Editing a minibinder against a Percidae S100 protein

The target is protein S100 from Percidae, the perch family, and the sequence used here may represent one domain of it.

Target sequence: MSKLQTAMAILIEVFHSYSGKEGDKNKLNKSELKNLLKTELKIDGGDSREIEGMMRELDADRDGEVNFQEYVTLVAAMTMISNEFFQK

Starting binder, 90 residues: SSRENRQMKPRIKLLKAQIMFLALLIPSLKRLVKERKKALAAGEDPEENRRTIAWARSQIKRLKKYRKRMTPKAKREIAELEARLAAEAQ

Folding the sequences together gives this model.
Amino acid sequence: MSKLQTAMAILIEVFHSYSGKEGDKNKLNKSELKNLLKTELKIDGGDSREIEGMMRELDADRDGEVNFQEYVTLVAAMTMISNEFFQK
Amino acid sequence: SSRENRQMKPRIKLLKAQIMFLALLIPSLKRLVKERKKALAAGEDPEENRRTIAWARSQIKRLKKYRKRMTPKAKREIAELEARLAAEAQ
Repeated sequence: MSKLQTAMAILIEVFHSYSGKEGDKNKLNKSELKNLLKTELKIDGGDSREIEGMMRELDADRDGEVNFQEYVTLVAAMTMISNEFFQK
Repeated sequence: SSRENRQMKPRIKLLKAQIMFLALLIPSLKRLVKERKKALAAGEDPEENRRTIAWARSQIKRLKKYRKRMTPKAKREIAELEARLAAEAQ
């Protein structure tokens, strides 16, 4: 597999490793998203209100959970910011 | 056009996600600084901890500057796109 195909496979696997733990196995609830961000990206919001705000802005279905499309949107946003600021 | 209208909702979501990521990232780096200052005071890995603190402080400064420039522009674009969507729904 190419590097890009491998990266996409890992991105998908990460989502499902967190979304598959509770409730709807194809969506991230607040707790799962918080754990994903902390474990995978070392982003500790400290205050759950910031995570709640993010979920509200991303949740197209208004069920309080993040589907795969919204997760990819978040990853894109994070990648764009990281590309701008975490280069040498 | 109809194609441009379909692009507005995804664009709004992307811009909002960028703003919110910056809102999470800066406090996370500040907590890292606090954590490493405590480790430094306890005598743990002084060279590594000093390096991490300096790096994190530098990133916080750069991110704050970027947020000051980017967030107003992103919020204006969001407001314009939301107004266009609301007008087209009438």

The site takes in the target's loop at K42 to G46 and helical stretches from E50 to L58 and E70 to F85, mixing hydrophobic side chains with acidic ones. The binder meets it with helices 1 and 2. Every structure and effect described here is computed, and none has been confirmed by experiment. Each step edits the best binder so far, called the reference, and is compared with it.

1. R31N shortens a helix 1 arginine that rests against target D44 and hydrogen bonds to its backbone. Modelled against the target, the variant shows essentially no change in affinity. Asparagine keeps the hydrogen bond, which may be all this position needs, while binder L25 and Q59 lose touch with target F86. The starting design remains the reference.

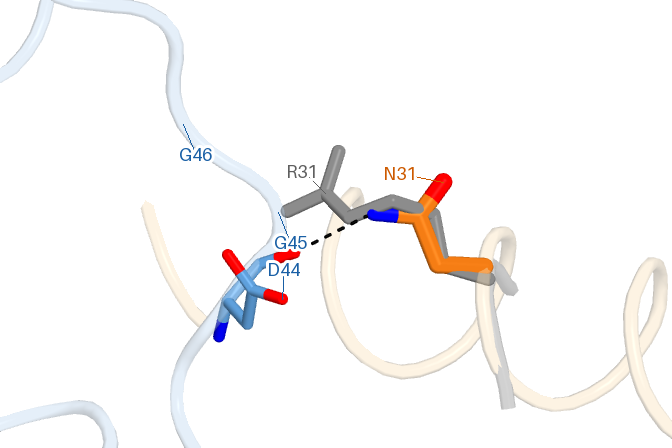
R31N beside target D44, G45 and G46, with the old side chain gray, the new one orange and target residues blue. Dashes in these pictures mark polar contacts in a single prediction; the text follows the consensus of the predictions, so the two can differ.

2. Y66L replaces a helix 2 tyrosine lying against target E84 and F85. If the binder takes on this edit, its engagement is predicted to be preserved. Leucine touches only F85, and binder contacts with target F86 disappear. However, binder L25 reaches target I43 and binder R69 pairs with target E84, so the changes may balance. The edit is not kept.

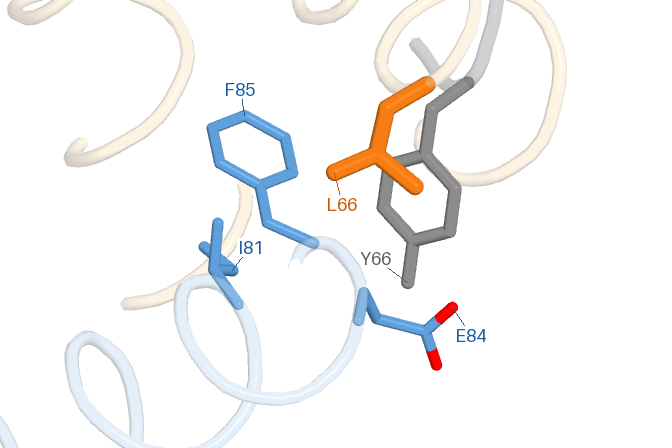
Y66L with target I81, E84 and F85.

3. Y66F and M70K come together on helix 2, where the tyrosine touches target E84 and F85 and the methionine has no lasting partner. The result is predicted to bind far more tightly than the reference. F66 adds contact with target I81, and K70 lies against I81 while forming a salt bridge with target E84. Elsewhere, binder L25 trades target F86 for I43, binder R31 pairs with target D44, and binder K13 loses its bridge to target E70. Better coverage of I81 and matched charges plausibly explain the gain, though this step cannot divide the credit. Both edits enter the reference.

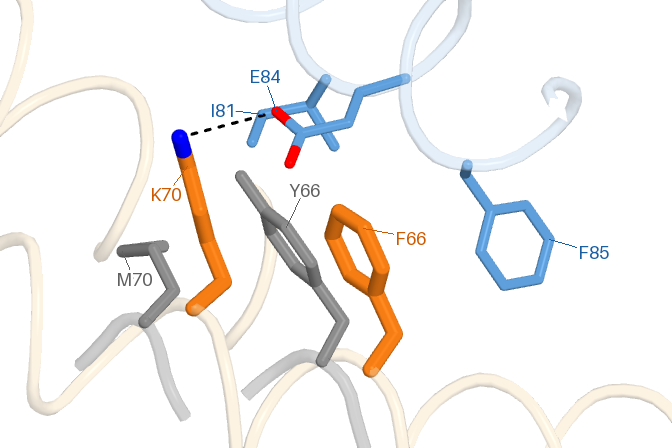
Y66F and M70K with target I81, E84 and F85.

4. R62M removes the charge from a helix 2 residue that leans on target F85. The computed effect is a loss in affinity. Methionine still touches F85, and binder K13 regains its bridge to target E70, so the contacts do not explain the loss. R62 stays.

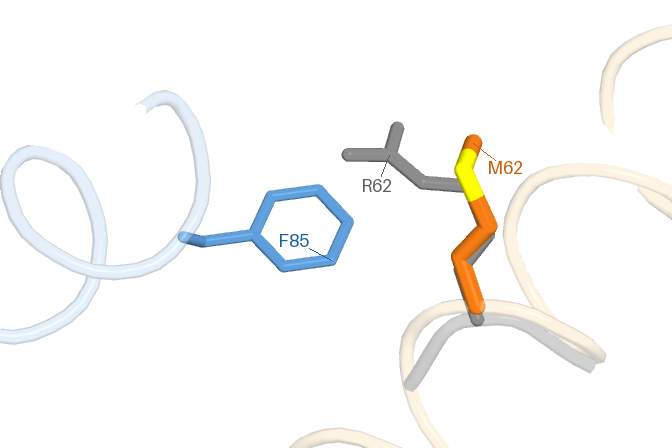
R62M with target F85.

5. F66R puts arginine in place of the ring covering target I81, E84 and F85. With this edit, engagement is expected to be severely impaired. Arginine forms a salt bridge with E84, but neither it nor binder K70 touches I81, and binder R31 loses its bridge to target D44. The new charge pair apparently cannot make up for uncovering a hydrophobic patch. F66 stays.

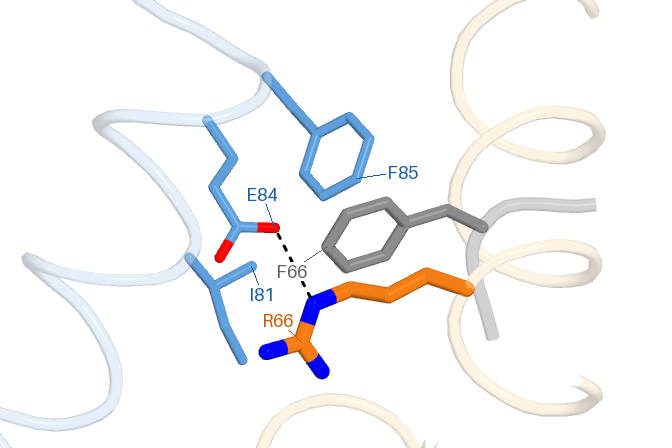
F66R with target I81, E84 and F85.

6. R31N returns, now replacing an arginine that touches target G46 and forms a salt bridge with target D44. The resulting binder is predicted to be about as tight as the reference. Asparagine hydrogen bonds to the D44 backbone, and binder P27 gains contact with target G45. As in step 1, a neutral polar link to this loop seems an adequate substitute. The reference is unchanged.

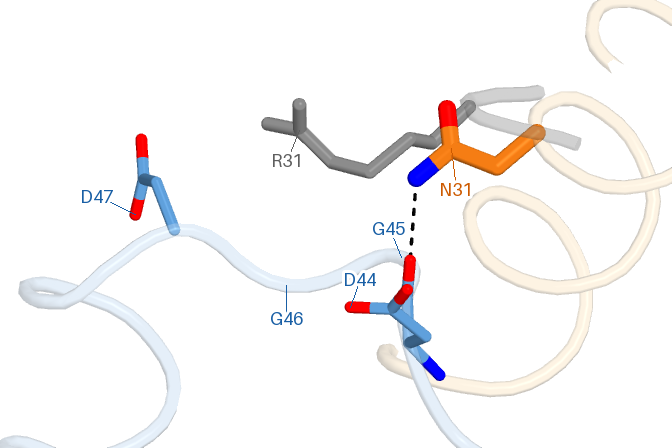
R31N with target D44, G45, G46 and D47.

7. M20R and F66Y are made together. The helix 1 methionine lies across target G53, M54 and E57, and the phenylalanine against target I81, E84 and F85. The variant shows no appreciable change in predicted affinity. Both new residues keep those contacts, with R20 adding a salt bridge to E57 and Y66 a hydrogen bond to E84. The edits could each be neutral or could offset one another. The pair is not carried forward.

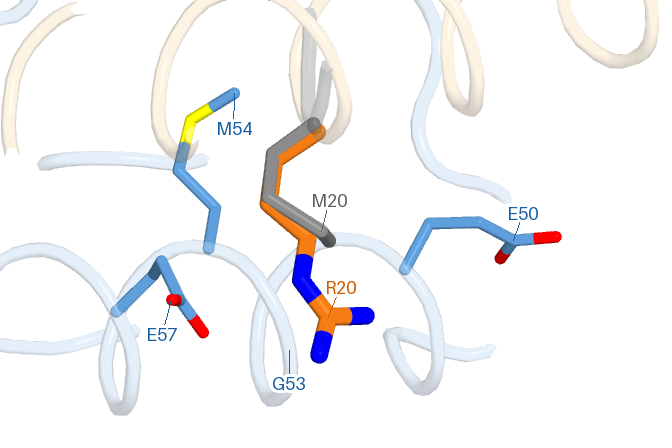
M20R with target E50, G53, M54 and E57.

8. F21V shrinks a helix 1 side chain seated among target I43, M78 and I81. If the binder takes on valine here, its modelled engagement is impaired. Only the M78 contact survives, suggesting that valine, although hydrophobic, is too short to span this part of the site. F21 stays.

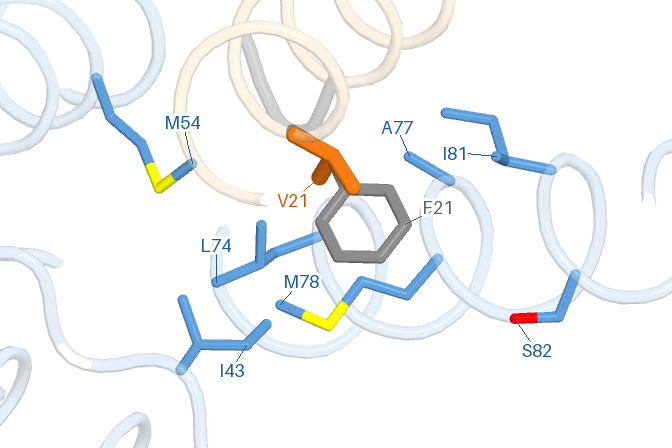
F21V with target I43, M54, L74, A77, M78, I81 and S82.

9. K16Y is evaluated next, at a helix 1 lysine that only grazes target E57. The result is a looser predicted binder than the reference. Tyrosine settles against E57, while binder S28 loses contact with target I43. Removing a positive charge near an acidic residue may cost more than the ring contributes. K16 stays.

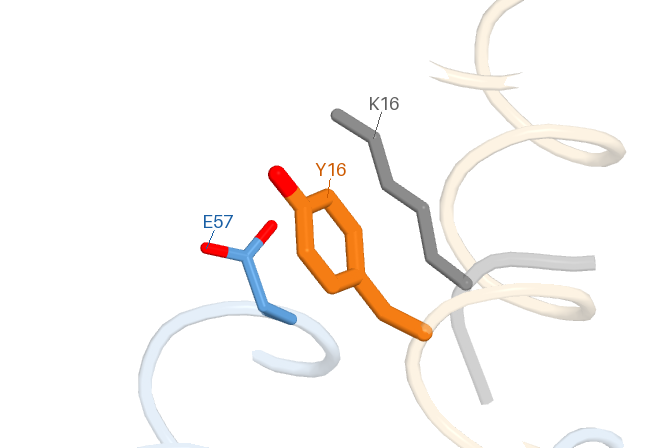
K16Y with target E57.

10. M20R is now made alone, replacing the methionine over target G53, M54 and E57. Modelled against the target, the variant gains affinity. Arginine retains these contacts, hydrogen bonds to the G53 backbone and forms a salt bridge with E57, which probably outweighs the nearby positive charge of target R56. Comparison with step 7 suggests that F66Y cancels this benefit there. M20R joins the reference.

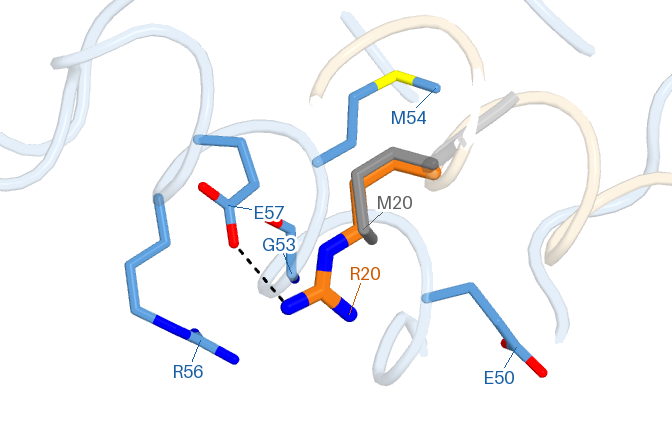
M20R with target E50, G53, M54, R56 and E57.

11. R31L replaces an arginine that touches target G46 and holds target D44 by both a salt bridge and a backbone hydrogen bond. With leucine, engagement is expected to weaken. L31 rests on D44 with neither polar link, and binder R20 shifts toward target E50. Since asparagine is tolerated, the likely cost is the loss of polar bonding to the loop, more than the loss of charge itself. R31 stays.

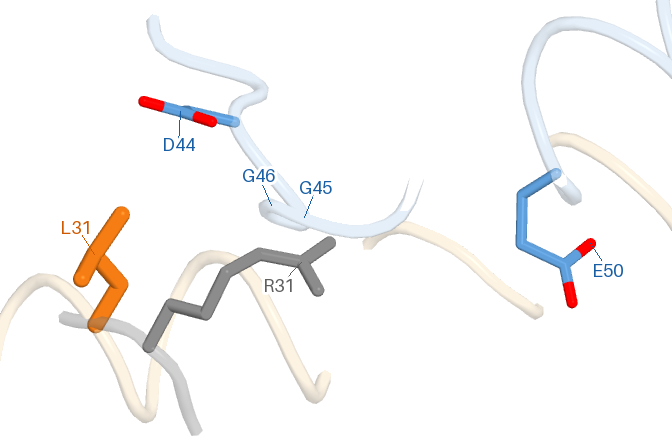
R31L with target D44, G45, G46 and E50.

12. Q18M exchanges a helix 1 glutamine, in contact with target A77 and I81, for a nonpolar residue of similar length. The resulting binder is computed to be looser than the reference. Methionine meets the same partners and binder K13 again pairs with target E70, leaving no clear explanation in the contacts. Q18 stays.

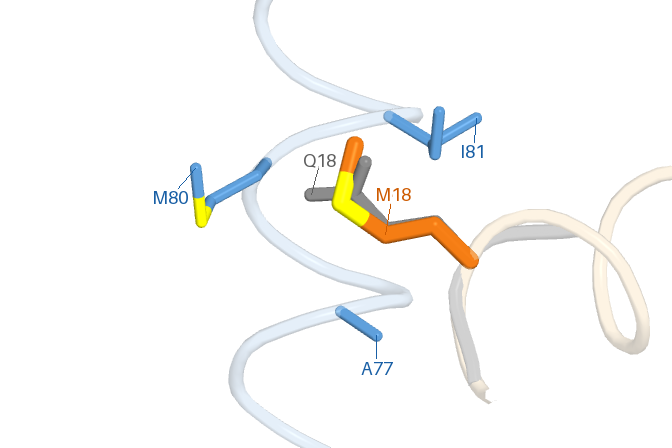
Q18M with target A77, M80 and I81.

13. P27A replaces a proline within helix 1 that sits against target E50. The predicted effect is a gain in affinity. Alanine touches the same residue and no new contact appears. Proline lacks the backbone amide hydrogen used in helical hydrogen bonds, so the benefit may come from a more regular helix. P27A joins the reference.

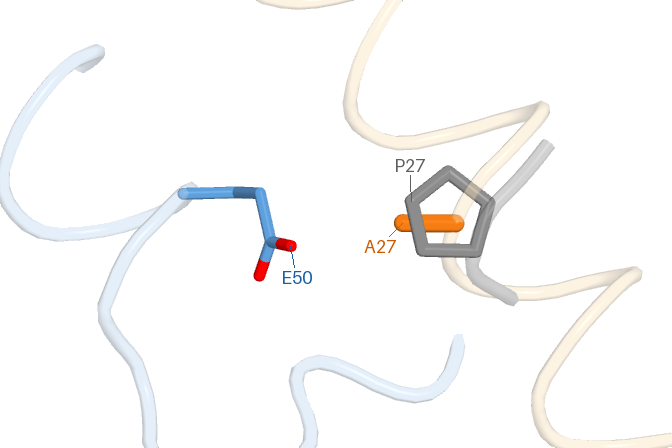
P27A with target E50.

14. S28D adds a negative charge where a helix 1 serine touches target I43 and D44 and hydrogen bonds to the D44 backbone. If the binder takes on this edit, its predicted engagement is impaired. The hydrogen bond persists, but binder R31 loses its salt bridges to target D44 and E50, and binder E35 ends up near D44. Binder L24 also parts from target M54. An extra carboxylate probably unsettles this already acidic region. S28 stays.

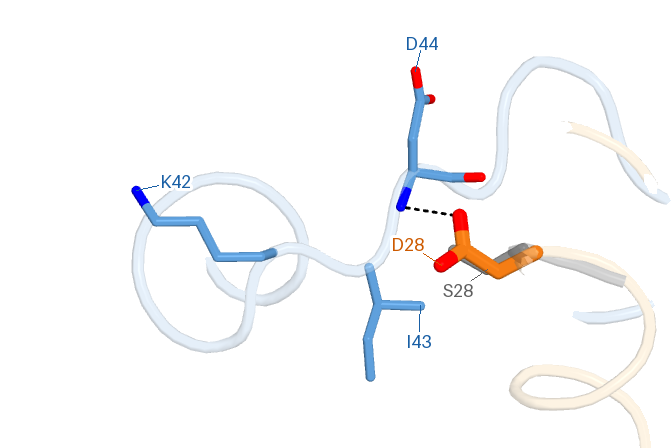
S28D with target K42, I43 and D44.

15. K75E reverses the charge of a helix 2 residue with no persistent target contact. The result is expected to bind about as tightly as the reference. Glutamate finds no partner either, consistent with a position outside the interface. The edit is not kept.

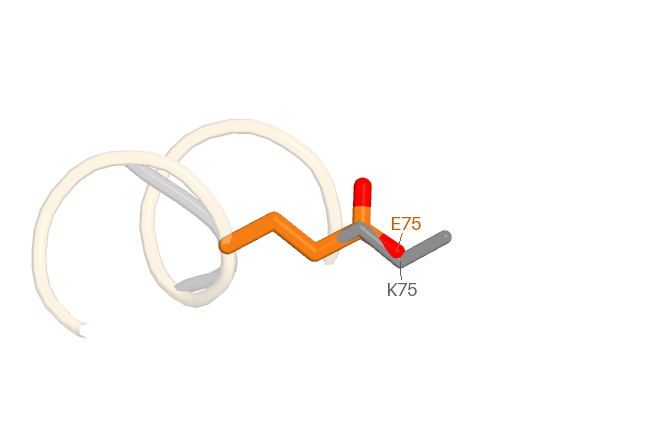
K75E, with no target residue near enough to draw.

16. A17F enlarges a helix 1 alanine that only brushes target L58 and A77. Modelled against the target, the variant shows a large loss in affinity. The ring reaches target M54, L74, A77 and M78, but binder K13, L14 and A27 lose contact with target T73, A76 and E50, respectively. It may act as a wedge, gaining local contacts while displacing the rest of the helix. A17 stays.

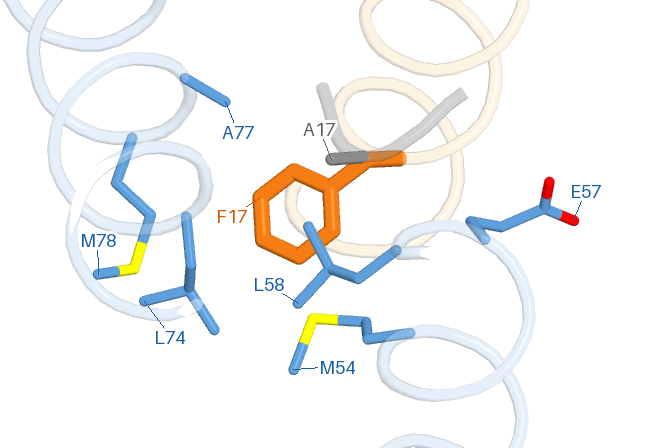
A17F with target M54, E57, L58, L74, A77 and M78.

17. E47D shortens an acidic helix 2 residue that has no regular partner on the target. With this edit, engagement is predicted to be preserved. Aspartate keeps the charge and likewise makes no lasting contact, which probably explains the lack of effect. The reference is unchanged.

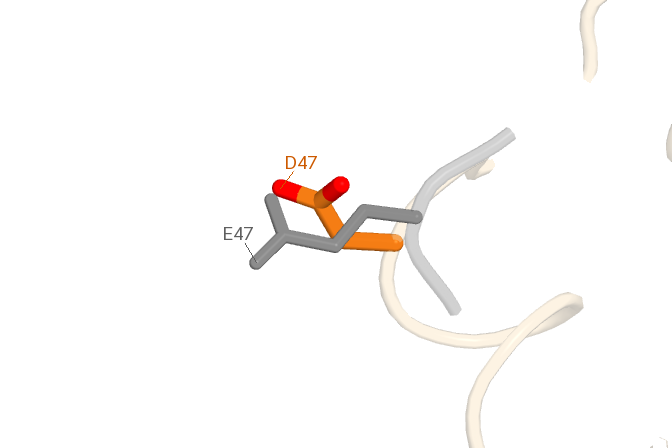
E47D, with no target residue within drawing range.

The best design is the reference from step 13. It carries M20R, P27A, Y66F and M70K, its interface is modelled with confidence, and it is predicted to bind far better than the start.

Final sequence: SSRENRQMKPRIKLLKAQIRFLALLIASLKRLVKERKKALAAGEDPEENRRTIAWARSQIKRLKKFRKRKTPKAKREIAELEARLAAEAQ

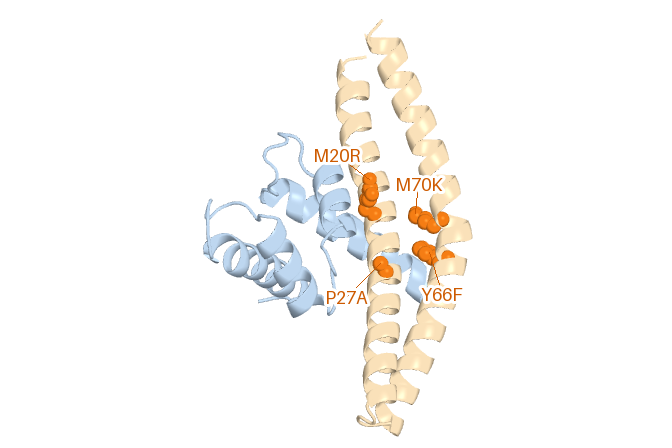
The final complex, with the target pale blue, the binder pale orange and side chains that differ from the start as orange spheres.

For this target, the predictions favor a hydrophobic center bordered by positive and polar side chains. On binder helix 1, position 21 suits a large nonpolar residue such as phenylalanine, spanning target I43, M78 and I81. Binder L14, L22, L24 and L25 extend that surface, though none is tested by an edit. On helix 2, F66 and K70 together cover target I81, with the ring also meeting target F85 and the lysine pairing with target E84. Along the acidic border, the predictions favor arginine at binder position 20 opposite target E57, and a hydrogen bond donor, arginine or asparagine, at binder position 31 opposite target D44. Binder K16, Q18 and R62 each fare better than the one alternative tried.

Within the binder, the predictions argue against a bulky ring at 17, a short side chain at 21, proline at 27, negative charge at 28, a purely nonpolar residue at 31 and arginine at 66.